How does a nanobody hold on to a helical surface where greasy side chains lie among charged ones? It has to cover tryptophan, leucine and valine while accommodating nearby arginines and carboxylates. The target here is a hemerythrin HHE cation binding domain-containing protein from Sphingomonas palmae. All structures and outcomes are computed, and real binding may differ.

Target sequence: MHDDHDRVHSLVAALRDQLGSDGPACAVTFARLRWSLTSDLLRHMALERLLLSRLQNTRDLRERCDQDERTFREHVARWPACAMQTRWHEYRSEFTAVLRLIEARLQFEQARRLTAAAPVGEVQRRSA

Starting nanobody: EVQLVESGGGLVQAGGSLRLSCVASGITVEEEFMAWYRQPPGNERDWVATIVDDSTSYADSVKGRFTVSRDNAKNTLYLQMNSLEPEDTATYYCWDHRYDIWGQGTLVTVSS

Folding the sequences together gives this model.
Amino acid sequence: MHDDHDRVHSLVAALRDQLGSDGPACAVTFARLRWSLTSDLLRHMALERLLLSRLQNTRDLRERCDQDERTFREHVARWPACAMQTRWHEYRSEFTAVLRLIEARLQFEQARRLTAAAPVGEVQRRSA
Amino acid sequence: EVQLVESGGGLVQAGGSLRLSCVASGITVEEEFMAWYRQPPGNERDWVATIVDDSTSYADSVKGRFTVSRDNAKNTLYLQMNSLEPEDTATYYCWDHRYDIWGQGTLVTVSS
Repeated sequence: MHDDHDRVHSLVAALRDQLGSDGPACAVTFARLRWSLTSDLLRHMALERLLLSRLQNTRDLRERCDQDERTFREHVARWPACAMQTRWHEYRSEFTAVLRLIEARLQFEQARRLTAAAPVGEVQRRSA
Repeated sequence: EVQLVESGGGLVQAGGSLRLSCVASGITVEEEFMAWYRQPPGNERDWVATIVDDSTSYADSVKGRFTVSRDNAKNTLYLQMNSLEPEDTATYYCWDHRYDIWGQGTLVTVSS
């Protein structure tokens, strides 16, 4: 259940390590990691939206999910490589904020899942 | 090798319509994050529309007038442009996020 979160967290950490003061540490690695993040995150958010659509009283959660996804998609579209190369410091500042938004989203989802999934009378990880 | 080739540009009067095509090779458009951009004469390249999976988004200046779509069997991305205005005059480019590649562009001129 947490494999998507662990994978996205690892990608975020690796991308942070690539953000040098004057460019990515390795352009090829950075491009690969950016695509991996885009692919994994958008798939994750589509699944989250689907799950929320099957539940009642999730309008605020769905709107937040849609807003976070729009922010990410707009960031990607704003920064093809030529823009990034020309305006690296602006890109780096914006991407750092986007990575924080992704982490906050994952933490929020994790907290919600633990509250919903941890019934008092049954704990699968405890041994007798 | 990944290639994108735009076509369908031309001269059209204000209020008219055009459909631009972007034929892709070396990638499968269904699996990609792709976008249309435009570069007005003497200006910077501006984002127009994005498509990934079944989700689309549009710049405010084109919402309700432009529609991005694709035909997976033809491996082609489309931009349907309706209610064209002189301010839509630009060279239009398709772009792929994964490989960070552009087509060569197709010129759209909207006359009053």

Numbering is sequential along each chain, without an antibody scheme. Every replacement is in the binder, and the starting design is the first lead.

## Mutant 1

Problem: How does Ser57→Gly fare against the current lead?

Solution: It is predicted to fare far worse, with no reliable binding pose. Ser57, in CDR2, only grazes the target's Arg73, so contacts explain little. Glycine may loosen the backbone.

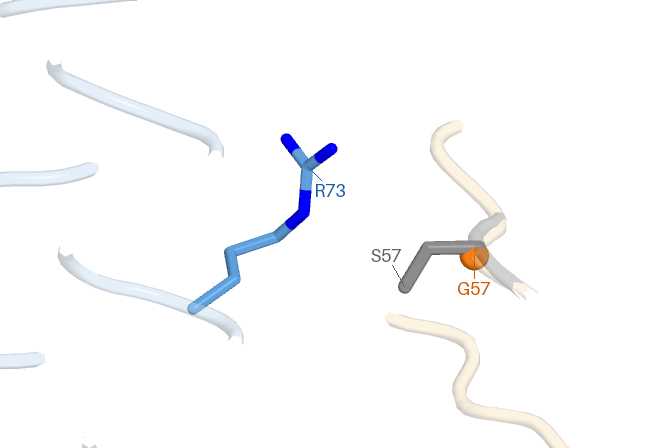
Ser57→Gly overlaid on the lead's pose near Arg73, with the old side chain gray, the new orange and target residues blue. The close-ups each come from a single predicted structure, whose polar contacts are dashed; the text follows the consensus of the predictions, so the two can differ.

## Mutant 2

Problem: Is Ser55→Ala/Arg98→Gly likely to gain or lose affinity?

Solution: A large loss is predicted, and the pose becomes uncertain. Alanine cannot make CDR2 Ser55's hydrogen bond to the target's Arg73, and glycine removes the CDR3 side chain lying against target Trp35. Either could be responsible.

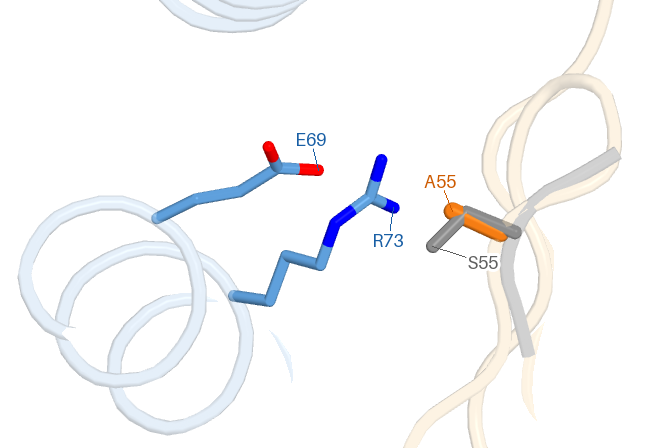
Ser55→Ala near target Glu69 and Arg73.

## Mutant 3

Problem: What does Ser55→Val do to recognition?

Solution: Predicted recognition suffers, and no dependable pose emerges. Valine lacks the hydroxyl that bonds to target Arg73, which suggests that this charged patch prefers a polar partner.

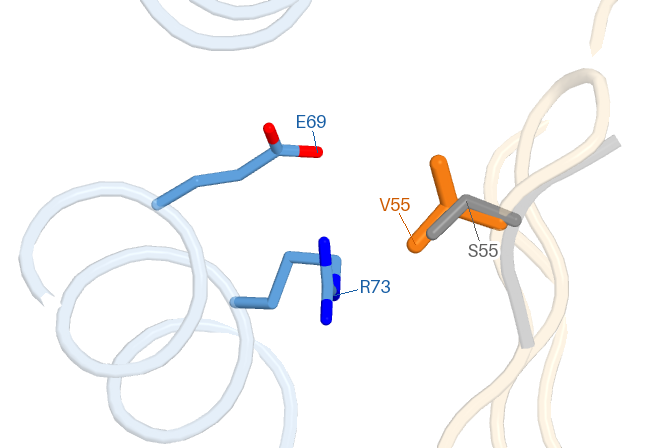
Ser55→Val overlaid on the lead's pose near target Glu69 and Arg73.

## Mutant 4

Problem: How does Trp95→Arg/Asp100→Ala compare with the current lead?

Solution: It fares far worse in the prediction, without a settled pose. In CDR3, Trp95 rests on the target's Pro80, while Asp100 touches target Ala81 and hydrogen-bonds to its backbone. An aromatic face and a carboxylate disappear together, so their effects cannot be separated.

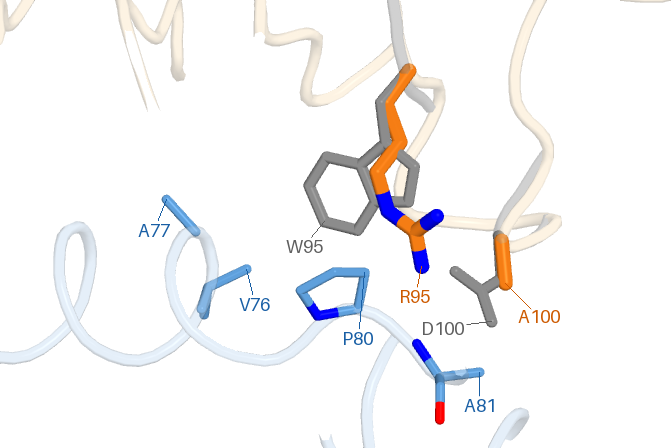
Trp95→Arg/Asp100→Ala overlaid on the lead's pose near target Pro80 and Ala81.

## Mutant 5

Problem: Should Thr50→Ser raise or lower affinity?

Solution: Affinity is expected to fall, and the placement is uncertain. CDR2's Thr50 only brushes target Ala77, too little to explain why losing a methyl group matters.

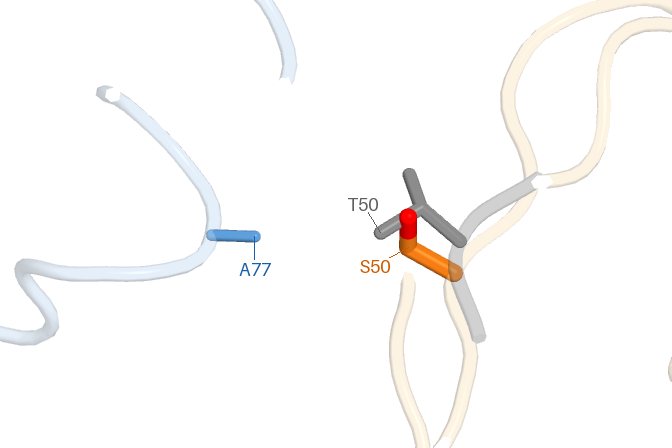
Thr50→Ser near target Ala77.

## Mutant 6

Problem: How does Ser57→Pro affect recognition?

Solution: Modelled recognition suffers badly, with no trustworthy pose. Serine's faint contact with target Arg73 again explains little. Since both flexible glycine and rigid proline lose, the position may support CDR2's shape.

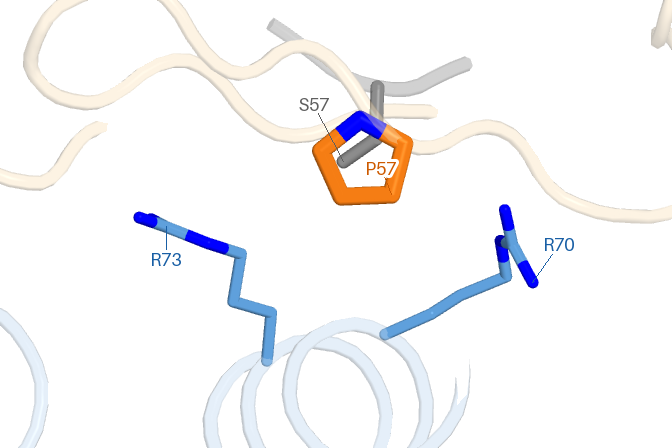
Ser57→Pro near target Arg70 and Arg73.

## Mutant 7

Problem: How does His97→Pro/Arg98→Phe fare?

Solution: It is predicted to fare far worse and has no clear pose. His97, in CDR3, nestles against target Trp35, Thr38 and Val76 and hydrogen-bonds to Thr38. Proline cannot supply that bond and may bend the loop, though the simultaneous change beside Trp35 could also contribute.

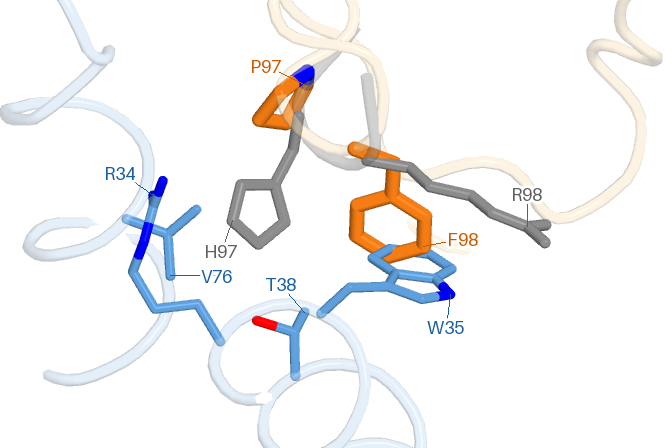
His97→Pro/Arg98→Phe overlaid on the lead's pose near target Trp35, Thr38 and Val76.

## Mutant 8

Problem: Is Phe33→Val likely to gain or lose affinity?

Solution: It is expected to lose a great deal, and its pose is unresolved. Phe33, in CDR1, spans target Thr38, Leu42, Arg73 and Val76. Valine is probably too small to bridge these helical residues.

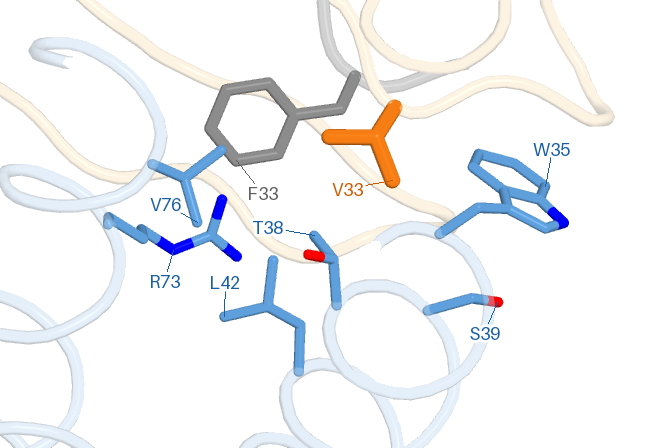
Phe33→Val near target Thr38, Leu42, Arg73 and Val76.

## Mutant 9

Problem: What does Asp100→Asn do to recognition?

Solution: Predicted recognition drops sharply, leaving no credible pose. Asparagine is about aspartate's size but neutral, so the charge appears important, perhaps by strengthening the hydrogen bond to the backbone of target Ala81.

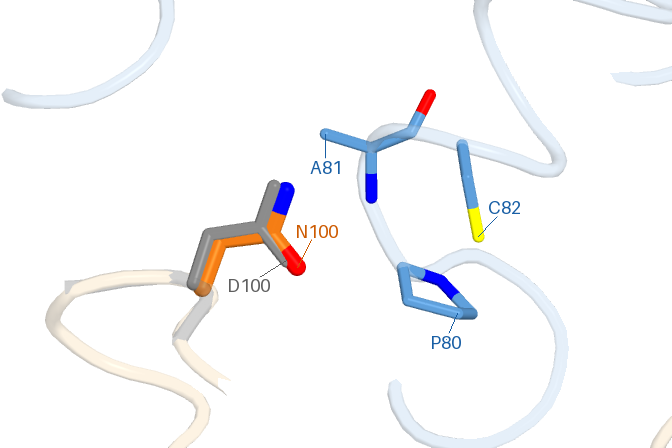
Asp100→Asn overlaid on the lead's pose near target Pro80, Ala81 and Cys82.

## Mutant 10

Problem: How does Phe33→Ile compare with the current lead?

Solution: It fares far worse computationally, with an uncertain pose. Being hydrophobic seems insufficient: like valine, isoleucine lacks the broad, flat ring that covers target Leu42 and Val76.

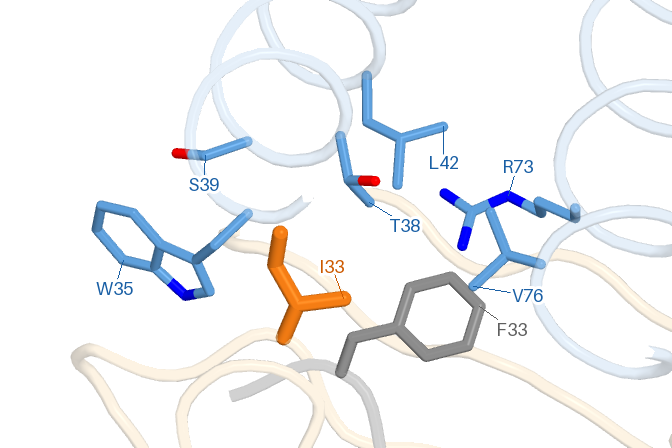
Phe33→Ile near target Thr38, Leu42, Arg73 and Val76.

## Mutant 11

Problem: Should Val52→Asp/His97→Tyr raise or lower affinity?

Solution: Lower affinity is predicted, without a firm pose. Aspartate puts a charge where CDR2's Val52 meets target Leu42, and the larger tyrosine may not reproduce histidine's bond to target Thr38. Neither effect is isolated.

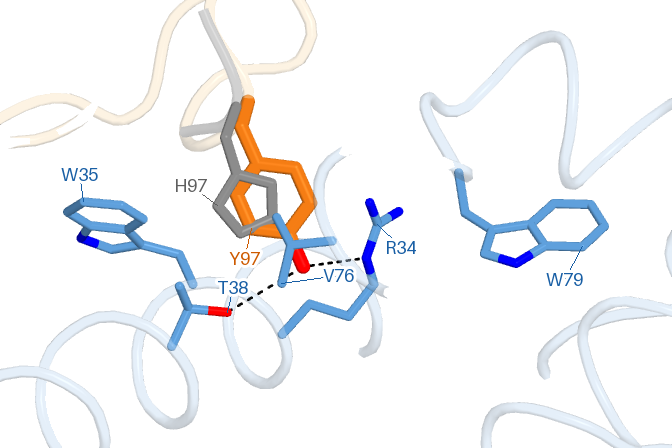
His97→Tyr near target Trp35, Thr38 and Val76.

## Mutant 12

Problem: How does Val52→Tyr/Arg98→Gln affect recognition?

Solution: Predicted recognition improves greatly. Tyr52 keeps valine's contact with target Leu42 and also reaches Arg73. Gln98 still lies against target Trp35 and adds a hydrogen bond to it. Both plausibly help, but their shares are unknown. Both carry forward into the current lead.

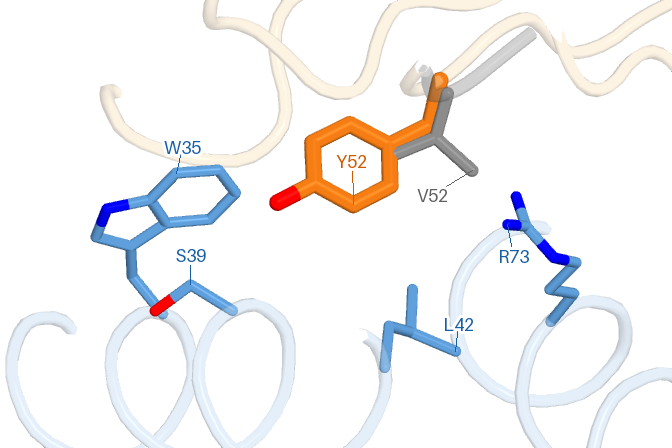
Val52→Tyr near target Trp35, Leu42 and Arg73.

## Mutant 13

Problem: How does Ser55→Gly fare against the current lead?

Solution: It is predicted to fare far worse, with no reliable placement. In this lead Ser55 only skims target Arg73, so a lost hydrogen bond is not an evident cause. Extra loop flexibility might be.

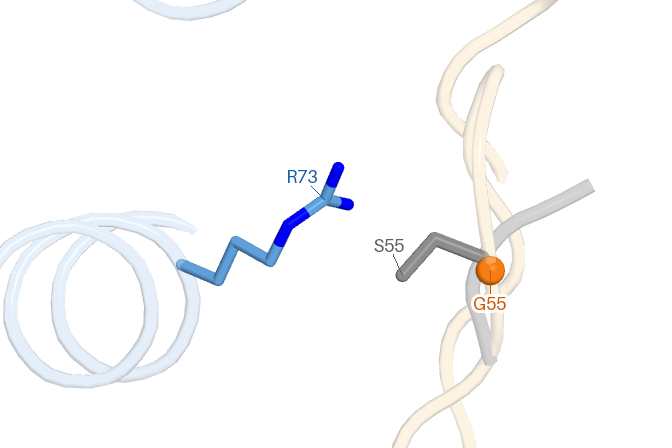
Ser55→Gly overlaid on the lead's pose near target Arg73.

## Mutant 14

Problem: Is Gln98→Trp likely to gain or lose affinity?

Solution: A large loss is expected, and no convincing pose appears. The bulky indole probably cannot match the way glutamine both touches and hydrogen-bonds to target Trp35.

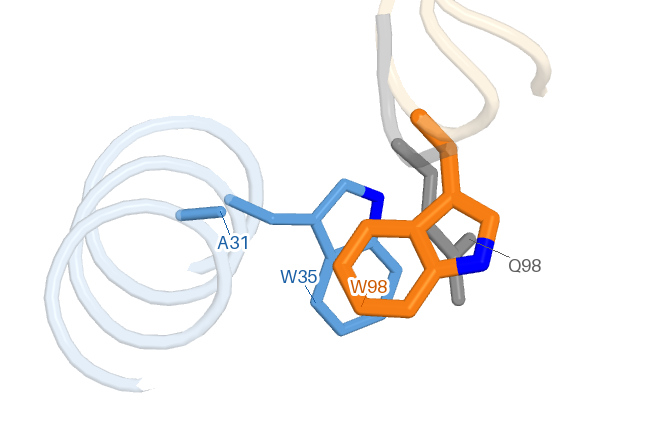
Gln98→Trp near target Ala31 and Trp35.

## Mutant 15

Problem: What does Trp95→Tyr/Gln98→Leu do to recognition?

Solution: Modelled recognition suffers heavily, and the pose is doubtful. Tyrosine offers target Pro80 a smaller ring, while leucine's side chain cannot hydrogen-bond to target Trp35. Either or both may matter.

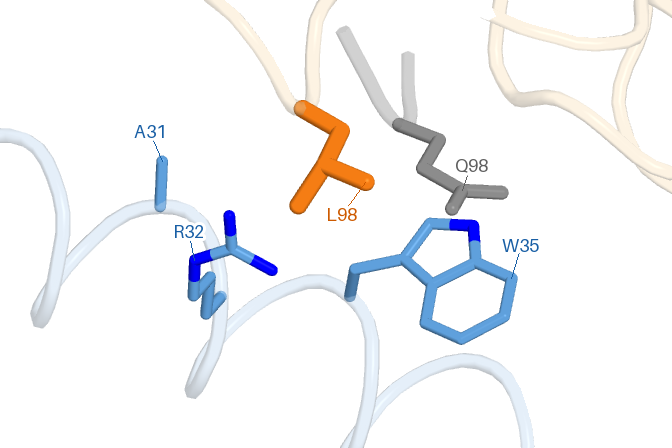
Gln98→Leu near target Ala31, Arg32 and Trp35.

## Mutant 16

Problem: How does Asp100→Glu compare with the current lead?

Solution: It is predicted to fare better. Glutamate keeps the contact and backbone hydrogen bond with target Ala81 and adds a salt bridge to target Arg34, presumably because it reaches one methylene farther. Together with the asparagine result, this argues for a negative charge here. Glu100 joins the current lead.

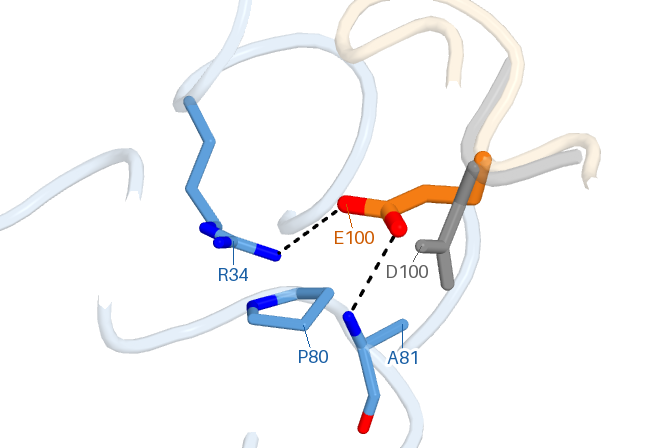
Asp100→Glu near target Arg34, Pro80 and Ala81.

## Mutant 17

Problem: Should Ser55→Arg raise or lower affinity?

Solution: Affinity is expected to rise. Serine only brushes target Glu69 and Arg73, whereas arginine lies along Glu69 and forms a salt bridge with it. That apparently outweighs the nearby positive charges of target Arg49 and Arg73. Alanine, valine and glycine offer no such pairing. Arg55 is kept.

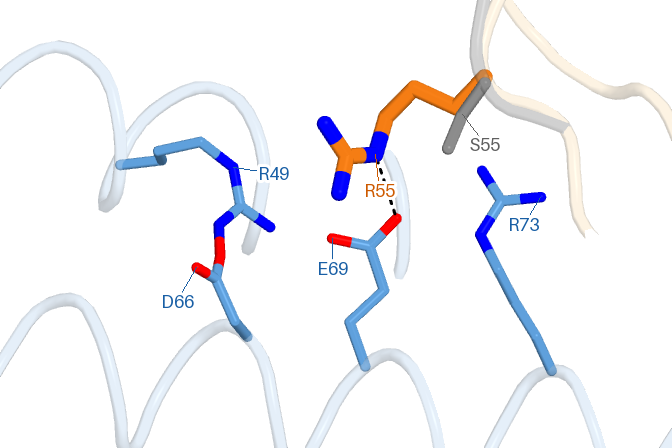
Ser55→Arg near target Arg49, Asp66, Glu69 and Arg73.

## What the target wants

The best design carries Val52→Tyr/Ser55→Arg/Arg98→Gln/Asp100→Glu. It is predicted to bind far better than the start, with a confidently modelled interface.

Final nanobody: EVQLVESGGGLVQAGGSLRLSCVASGITVEEEFMAWYRQPPGNERDWVATIYDDRTSYADSVKGRFTVSRDNAKNTLYLQMNSLEPEDTATYYCWDHQYEIWGQGTLVTVSS

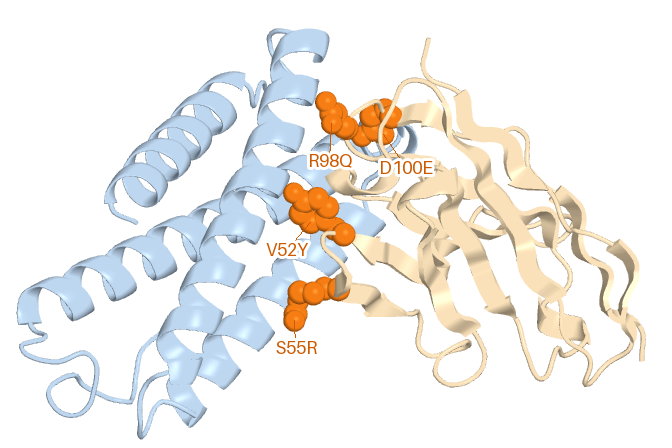
The final complex, with the target pale blue, the binder pale orange and side chains that differ from the start as orange spheres.

The predictions favor an aromatic core. Binder Phe33 covers target Trp35, Thr38, Leu42, Arg73 and Val76, and Tyr52 now lies against target Trp35 and Leu42. Binder Trp95 and framework Trp102 meet target Pro80. Framework Trp47 touches target Ala77, and Tyr37 hydrogen-bonds to that residue's backbone; these framework positions are untested.

Around the core, the predictions favor polar side chains that reach a specific partner: binder His97 for target Thr38, Gln98 for Trp35, Glu100 for Arg34 and the Ala81 backbone, and Arg55 for Glu69. The evidence for binder positions 52, 95 and 97 is less direct, since they change only in double mutants.

They disfavor branched aliphatic residues at binder position 33, valine or glycine at 55, tryptophan at 98 and loss of charge at 100. Thr50 and Ser57 also seem best left alone, even though they hardly contact the target.